Reshaping a nanobody against a bacterial toxin

The starting design is a nanobody (VHH) that lies across strands and loops of a bacterial toxin, using all three CDR loops and part of its framework.

Target, possibly one domain of the toxin: MDIIWDKNKNDLLKLSRNISFEEISEKIVNKEYIDIIENPIREDQLYFIMSINNYIWILLFIIDEKLNIVLKTAFPSRKFNMKYGGRK

Starting nanobody: QWQLVESGGGLVQAGGSLRLSCTASGFNPTTLVIGWYRQTAGNEREWVAFIYRRGSTTYADSVKGRFTISRDNAKNTVYLQMNSLKPEDTAVYYCAALAWDSAGVPPYWGQGTPVTVSS

Predicted complex (target, then binder):
């Protein structure tokens, strides 16, 4: 099992959102997330719910056929921040 | 530690059915997916099906409509119901689980259970 991602998407996140998949993958390995949930519409898409700089971020990922965790994107979420904000 | 033990393999005629079982020792709340793979000699393991933590399922195109993955949480067991079996379904079937809160070592694999489908 590996945690993998598209380099171009990672570069875009660094520039546009000041976040990297390297930083996110460290949080995943260290279990620094609040929950893991399934996307209710796309069941093959999963979310890590995590706090970054005191705000709730969603890390969208899939599980590939080799059982790798494939990071797809990350974004702050007002909806989930209202639901999970203030949790440690 | 997760340990996975498969059972239920055997010899069956084409058109027949088998149910495979995968029993896990221990429950892990960070387990994301449990699945089935199969392997023929000289080839890489081929994905068959996943069942996700909350019960969603996905299938390889080659088995969709014929195989059903399900789970019994009380028994810590995942099943693969295989119907309308074809000779090309002949393989060693492996159970696998992705759970990363154990020592950071994924995935966990069972020992495999052989399935032979005769024409």
């Amino acid at each position: 099992m590996d945690i993998i991602w598209d380099k171009n998407k990672n570069d875009l996140l660094k520039l546009s959102r000041n976040i990297s998949f390297e930083e996110i993958s460290e949080k995943i390995v260290n279990k620094e997330y609040i929950d893991i949930i399934e996307n209710p519409i796309r069941e093959d898409q999963l979310y890590f719910i995590m706090s970054i700089n005191n705000y709730i971020w969603i890390l969208l990922f899939i599980i590939d056929e080799k059982l790798n965790i494939v990071l797809k994107t990350a974004f702050p979420s007002r909806k989930f921040n209202m639901k999970y904000g203030g949790r440690k | 530690q997760w340990q996975l033990v498969e059972s239920g393999g055997g010899l069956v005629q084409a058109g027949g059915s088998l149910r495979l079982s995968c029993t896990a020792s221990g429950f892990n709340p960070t387990t994301l997916v449990i699945g089935w793979y199969r392997q023929t000699a000289g080839n890489e393991r081929e994905w068959v099906a996943f069942i996700y933590r909350r019960g969603s399922t996905t299938y390889a195109d080659s088995v969709k409509g014929r195989f059903t993955i399900s789970r019994d949480n009380a028994k810590n067991t995942v099943y693969l119901q295989m119907n309308s079996l074809k000779p090309e379904d002949t393989a060693v079937y492996y159970c696998a689980a992705l759970a990363w809160d154990s020592a950071g070592v994924p995935p966990y694999w069972g020992q495999g259970t052989p399935v032979t489908v005769s024409s």

Residues are numbered sequentially along each chain, not by an antibody scheme. Hydrophobic binder side chains gather around target Ile63 and Leu67, while two CDR2 arginines pair with target Asp35. Every structure and binding effect here is computed rather than measured. Each mutant nanobody is built from, and compared with, the current lead, the best design so far.

Val33Asp and Tyr52Lys replace a CDR1 residue resting on target Ile63 and a CDR2 residue resting on target Leu46. Which direction does binding move?

Prediction: Sharply downward. The mutant has no reliable pose. Putting charges against hydrophobic side chains is probably costly, though either replacement could be responsible.

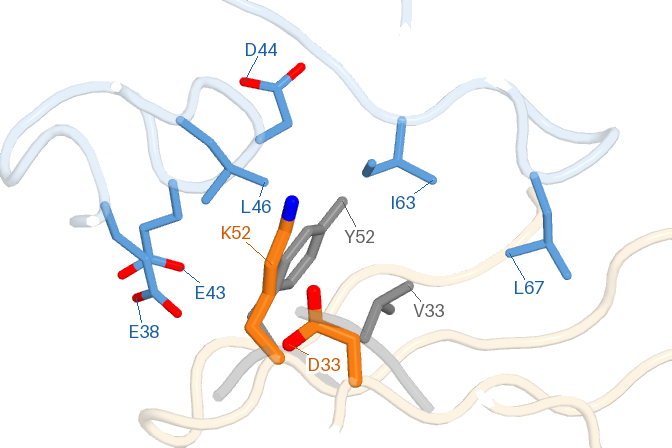
Val33Asp and Tyr52Lys are overlaid on the earlier pose near target Leu46 and Ile63, with old side chains gray, new ones orange and target residues blue. Throughout, dashed lines are the polar contacts of just the one model drawn; the text counts only contacts that most of the models share.

In CDR2, Phe50 lies against target Ile63 and Leu67. After Phe50Asn, does the nanobody bind more or less avidly?

Prediction: Less avidly, it seems. A small amide takes the ring's place, but the pose is too uncertain to show why this hurts.

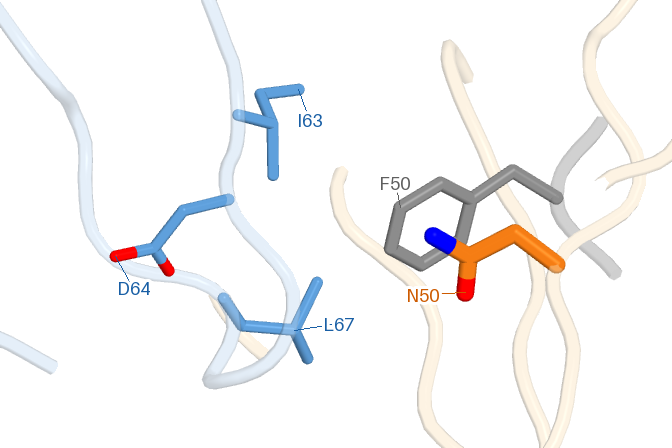
Phe50Asn appears beside target Ile63, Asp64 and Leu67.

Arg53Lys changes a CDR2 residue that forms a salt bridge with target Asp35, touches Ile36 and hydrogen-bonds to its backbone. Is binding tighter, looser or the same?

Prediction: The same, so the lead stands. Lysine keeps only an existing backbone hydrogen bond to target Glu38, and binder Arg54 also loses its salt bridge. Those bridges may matter little, or new contacts with target Asp44 and Tyr33 may compensate.

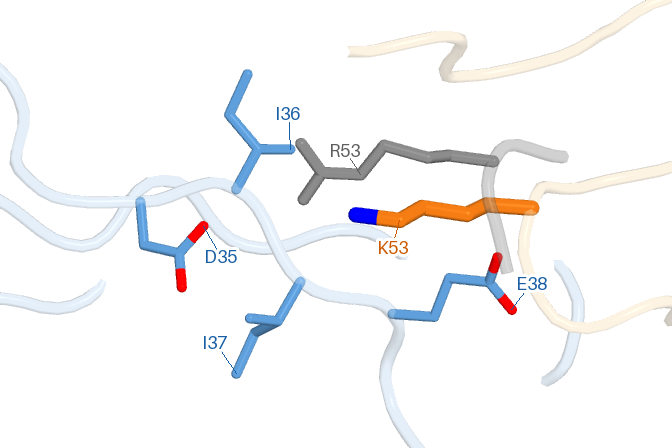
Arg53Lys is shown with target Asp35, Ile36 and Glu38.

Phe50Thr removes the ring from target Ile63 and Leu67, while Asp101Glu lengthens a CDR3 residue that grazes target Lys31. Is this mutant a stronger or weaker binder?

Prediction: Weaker. No dependable pose emerges, and the two effects cannot be separated.

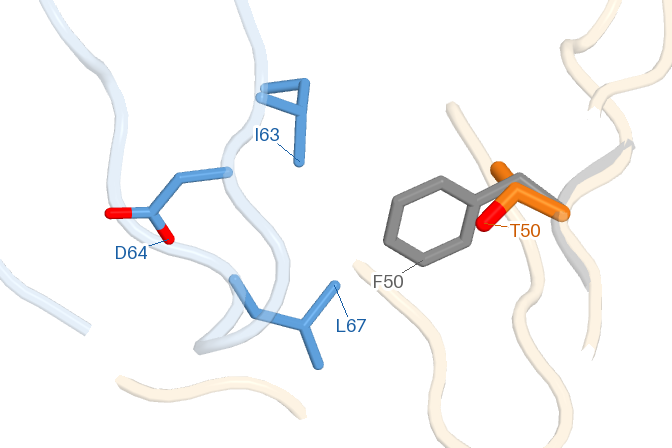
Phe50Thr is overlaid on the earlier pose near target Ile63 and Leu67.

Phe50Tyr adds a hydroxyl to that same ring, and Ala96Arg enlarges a CDR3 residue just brushing target Leu67. Which way does binding go?

Prediction: Downward. The nanobody's placement is uncertain, but either polar addition might disturb the hydrophobic packing around target Leu67.

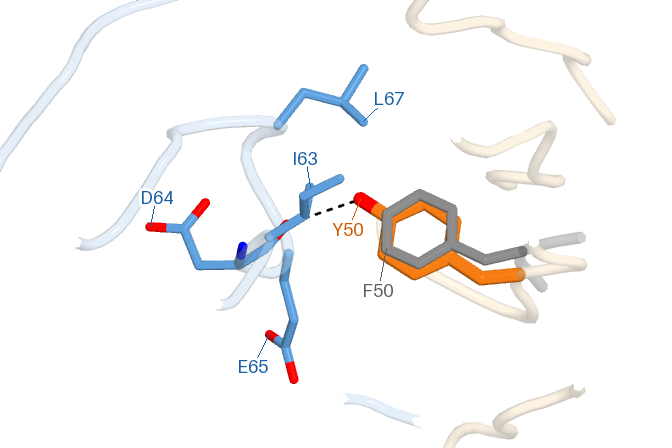
Phe50Tyr appears with target Ile63, Asp64, Glu65 and Leu67.

Phe50Leu offers target Ile63 and Leu67 an aliphatic side chain in place of the ring. Does the mutant bind more or less avidly?

Prediction: Less avidly, again without a trustworthy pose. Hydrophobicity alone appears insufficient at this position.

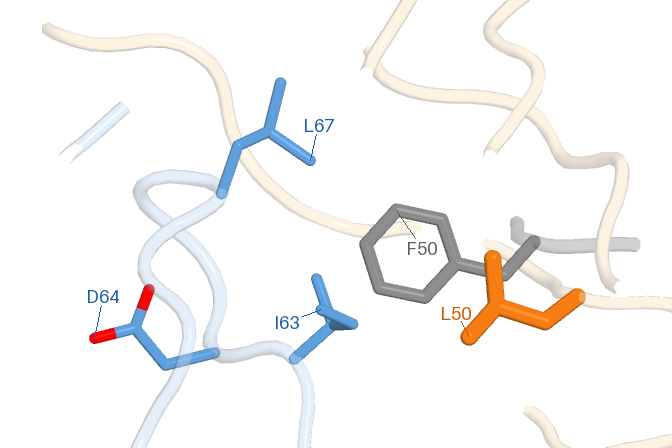
Phe50Leu is drawn beside target Ile63, Asp64 and Leu67.

Val105Ile adds one carbon to a CDR3 residue with no consistent target contact. What is the verdict: tighter, looser or the same?

Prediction: Much tighter, and this becomes the current lead. Ile105 reaches target Phe48 and Ile69, probably anchoring the loop in a hydrophobic patch that valine fills poorly. The pose also shifts: binder Phe50 leaves target Ile63, binder Tyr52 trades target Leu46 for Asp44, and binder Arg53 moves its salt bridge from target Asp35 to Glu38.

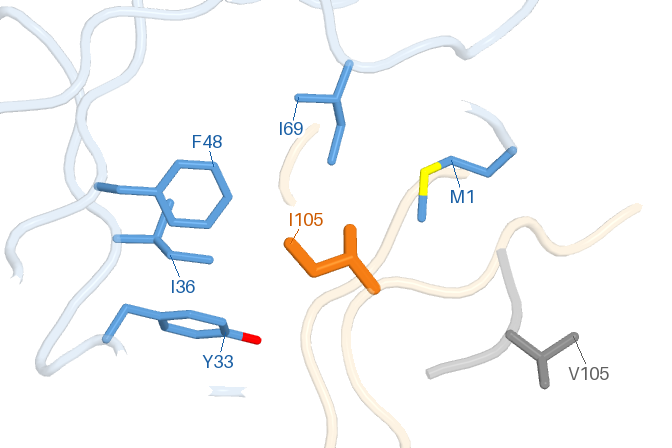
Val105Ile is shown near target Phe48 and Ile69, with the old binder overlaid on the new pose.

Ser56Tyr enlarges a CDR2 residue that touches target Glu43 and shares a backbone hydrogen bond with it. Gly104Ser alters a CDR3 residue skimming target Lys31 and Tyr33. Is the mutant stronger or weaker than the current lead?

Prediction: Weaker. Tyr56 lies against target Glu43 and Asp44, but binder Arg53 loses its salt bridge and binder Ile105 loses target Ile69. Added bulk at either site may unsettle the fit.

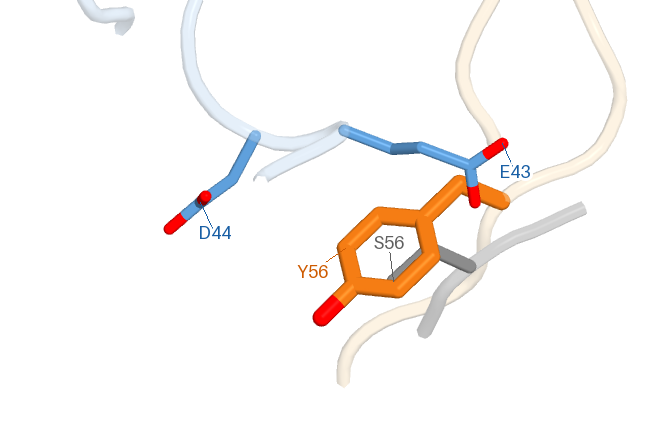
Ser56Tyr appears beside target Glu43 and Asp44.

Tyr52Arg replaces a ring lying against target Glu43 and Asp44, and Pro106Arg changes a CDR3 residue with no lasting contact. Which direction does binding move?

Prediction: Upward, and both replacements join the current lead. Arg52 meets the same acidic pair, while Arg106 finds no regular partner. Binder Ser56 gains a hydrogen bond to target Glu43, and binder Ile105 reaches target Met1. Positive charge plausibly suits this acidic surface, but neither replacement is tested alone.

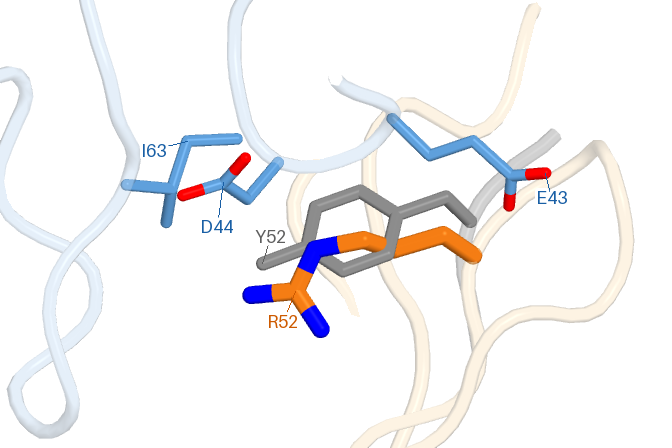
Tyr52Arg is shown with target Glu43, Asp44 and Ile63.

Val33Ile slightly enlarges the CDR1 side chain on target Ile63. Does the nanobody bind more or less avidly?

Prediction: Apparently neither, and valine stays. Isoleucine makes the same contact and binder Leu32 picks up target Ile36, suggesting room for an extra carbon but little reward.

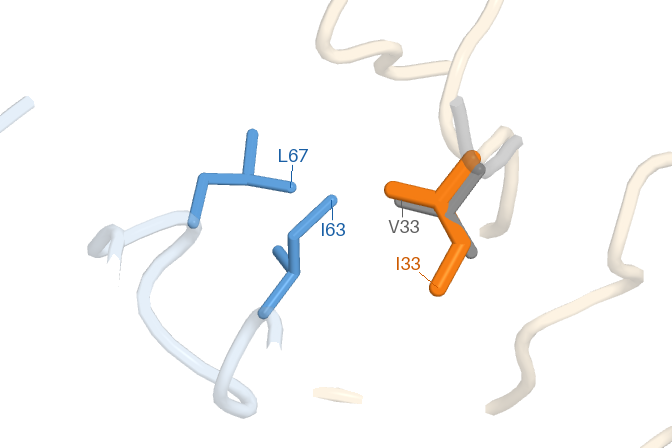
Val33Ile is drawn near target Ile63 and Leu67.

Arg54Lys alters a CDR2 residue lying along target Glu38 and Glu43. Is binding tighter, looser or the same?

Prediction: The same, so arginine remains. Lysine keeps the charge and the contact with target Glu38, which may be all this position needs.

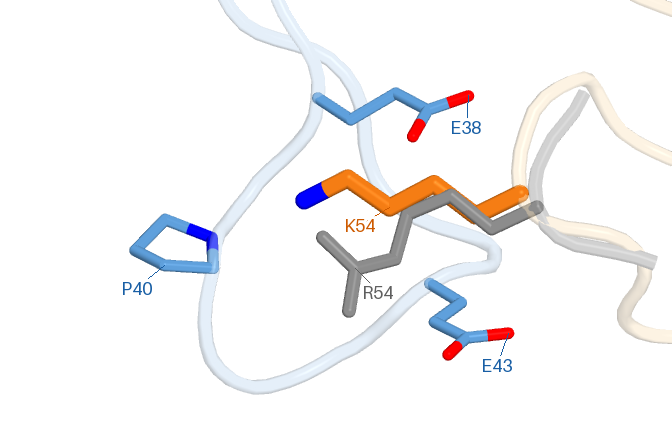
Arg54Lys appears with target Glu38, Pro40 and Glu43.

Binder Phe50 now rests on target Asp64, Glu65 and Leu67. Does Phe50Tyr alone make a stronger or weaker binder?

Prediction: Weaker. Tyrosine hydrogen-bonds to the backbone of target Asp64 but packs only against Leu67. The new bond may not repay the cost of accommodating the hydroxyl.

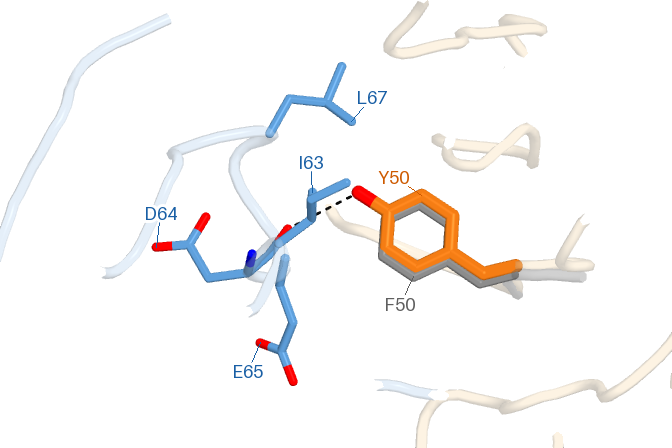
Phe50Tyr is shown beside target Asp64, Glu65 and Leu67.

Phe50Glu swaps the same ring, on the same target loop, for an acid. Which way does binding go?

Prediction: Nowhere; it stays flat, and phenylalanine is kept. Glu50 makes no stable contact, and binder Ile105 loses target Met1, Ile36 and Phe48, although binder Leu32 gains target Ile36. The contacts do not explain this tolerance.

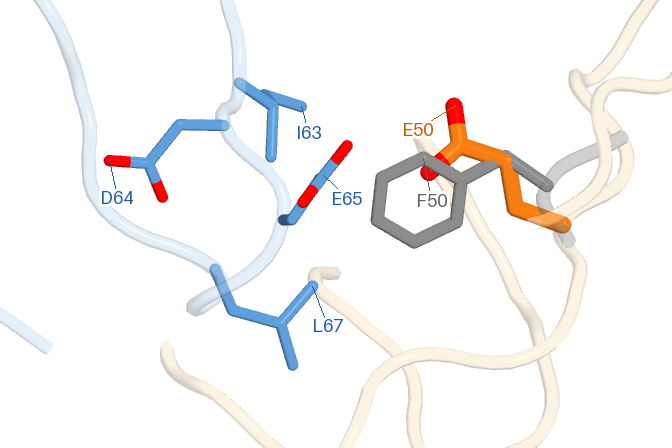
Phe50Glu is drawn with target Asp64, Glu65 and Leu67.

Arg52Lys changes the basic group against target Glu43 and Asp44, while Ala103Glu replaces a CDR3 residue lightly touching target Lys31. Does the mutant bind more or less avidly?

Prediction: Less avidly, it seems. Lys52 hydrogen-bonds to the backbone of target Asp44 but leaves Glu43, and binder Glu103 gains a backbone hydrogen bond with target Lys31. Lysine may span the acidic pair less well, or the added acid may be unwelcome.

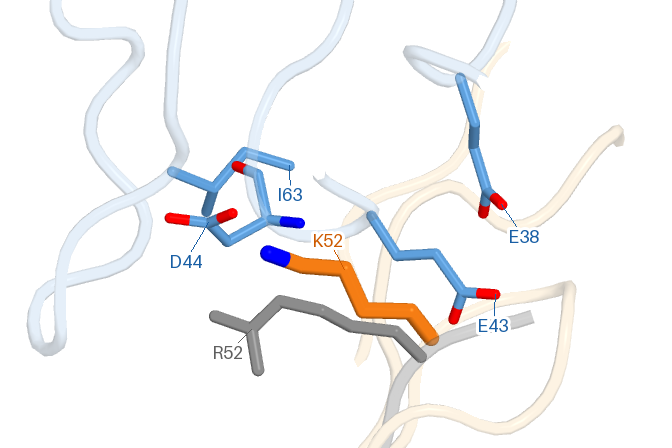
Arg52Lys appears near target Glu38, Glu43 and Asp44.

Val33Phe enlarges the residue on target Ile63. Trp100Asn shrinks a CDR3 residue that covers target Tyr33, Asp35 and Ile36 and hydrogen-bonds to that tyrosine. What is the verdict: tighter, looser or the same?

Prediction: Much looser. Binder Phe33 touches target Ile63 and Leu67, while binder Asn100 keeps the hydrogen bond but packs only against target Ile36. Binder Leu32, Phe50 and Ser56 lose contacts even as CDR3 gains others. Crowding by the new ring, loss of the old one, or both could be responsible.

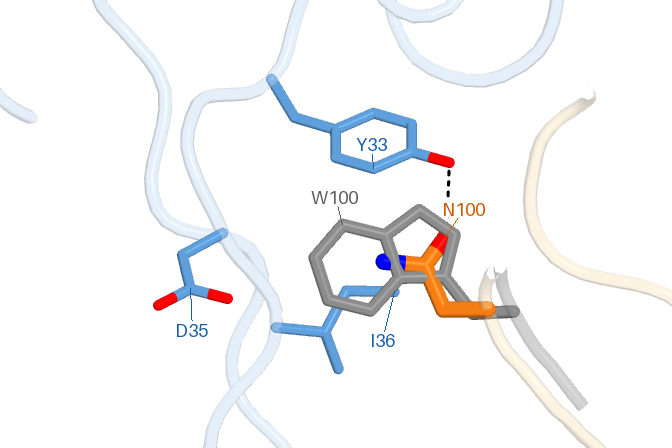
Trp100Asn is shown with target Tyr33, Asp35 and Ile36.

Trp100Val removes that same tryptophan, and Gly104Tyr adds a ring where glycine skims target Lys31 and Tyr33. Is this binder stronger or weaker?

Prediction: Neither; it is about on par with the current lead, which stands. Val100 hardly reaches the toxin, but binder Tyr104 and Ala103 settle against target Lys31, and the alanine gains a backbone hydrogen bond with target Tyr33. These gains may offset the missing tryptophan.

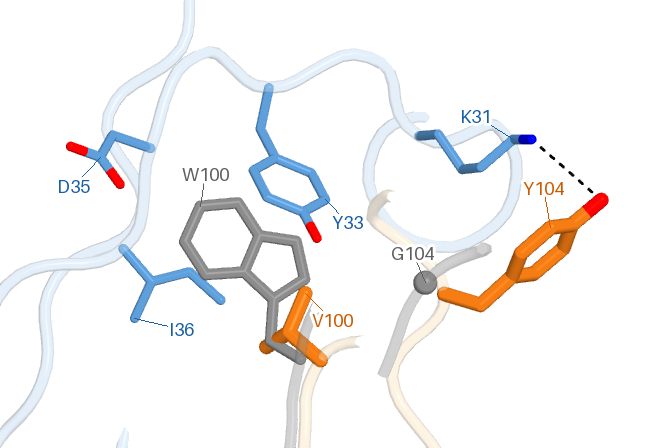
Trp100Val and Gly104Tyr appear with target Lys31, Tyr33, Asp35 and Ile36.

Ile34Met changes a CDR1 residue with no regular target contact, and Arg52Tyr restores tyrosine where arginine meets target Glu43 and Asp44. Which direction does binding move?

Prediction: Nowhere, and neither is kept. Met34 stays out of contact and Tyr52 touches both acids, though binder Ser56 loses a hydrogen bond to target Glu43. This suggests that a charge at position 52 is not essential.

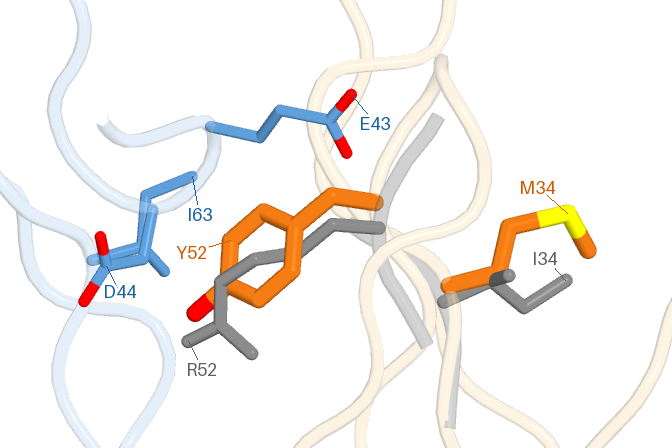
Arg52Tyr and Ile34Met are drawn with target Glu43, Asp44 and Ile63.

Arg52Ile puts a branched hydrocarbon where arginine spans that acidic pair. Does the nanobody bind more or less avidly?

Prediction: Less avidly. Isoleucine touches only target Glu43, and binder Phe50 loses target Asp64. Reaching both acids, as arginine and tyrosine do, may be what counts.

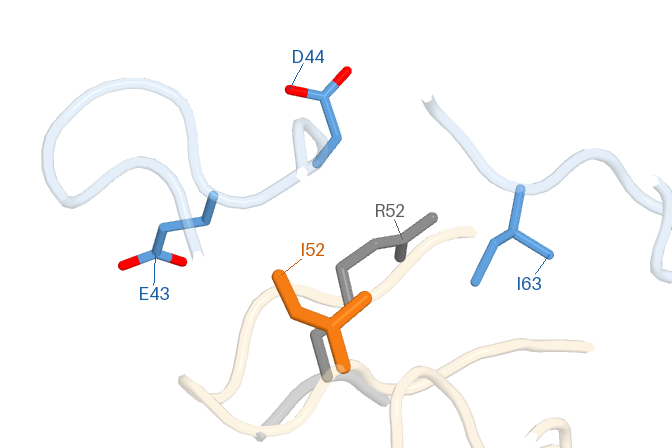
Arg52Ile is shown beside target Glu43 and Asp44.

Phe50Val shortens the side chain on target Asp64, Glu65 and Leu67, while Ala97Trp enlarges a CDR3 residue grazing target Leu67. Is binding tighter, looser or the same?

Prediction: Much looser. Neither new residue holds a target contact, and despite some gains nearby, binder Leu32, Tyr37 and Ser56 lose packing against target Ile63, Glu65 and Glu43, respectively. Redistributing so much bulk may distort the binding face.

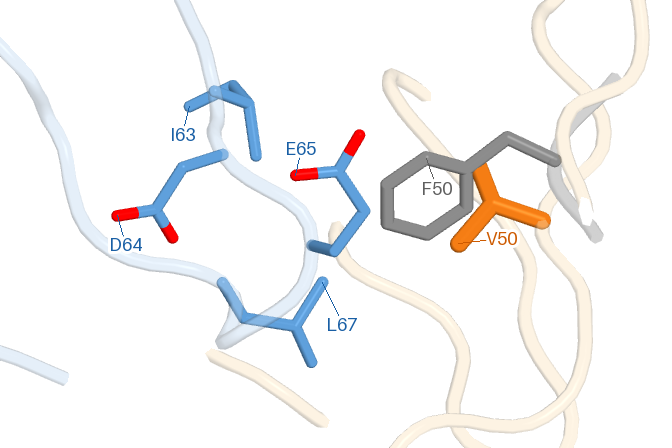
Phe50Val appears with target Asp64, Glu65 and Leu67.

The best design overall carries Val105Ile, Tyr52Arg and Pro106Arg. It has a confidently modelled interface and is predicted to bind far better than the start.

Final nanobody: QWQLVESGGGLVQAGGSLRLSCTASGFNPTTLVIGWYRQTAGNEREWVAFIRRRGSTTYADSVKGRFTISRDNAKNTVYLQMNSLKPEDTAVYYCAALAWDSAGIRPYWGQGTPVTVSS

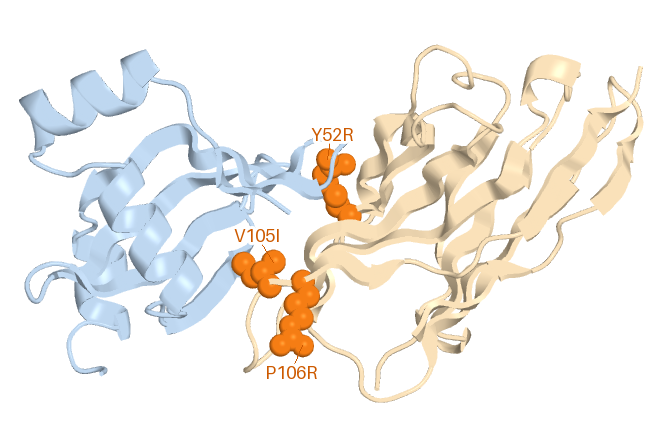
The whole final complex shows the target in pale blue and the binder in pale orange, with side chains that differ from the start as orange spheres.

What does this target want from a binder? Above all, the predictions favor a hydrophobic side chain at binder position 105 large enough to reach target Met1, Ile36, Phe48 and Ile69, as isoleucine does. They also favor a long side chain with a polar end, arginine or tyrosine, at position 52, spanning target Glu43 and Asp44. Binder positions 53 and 54 face target Glu38, and each accepts lysine where tested, while the binder's small Ser56 hydrogen-bonds to target Glu43.

The binder's aliphatic Leu32, Val33 and Leu98 cover target Ile63, and its framework aromatics Tyr37, Trp47 and Trp109 hold target Glu65 and Leu67. Phenylalanine is the safest choice at position 50, where only glutamate matches it, for unclear reasons. The predictions argue against isoleucine at 52 and against removing Trp100 without compensating contacts. They also disfavor charge or a large ring at binder position 33 and bulk at 56, 96 or 97, although these warnings, like the one on Trp100, rest on paired replacements.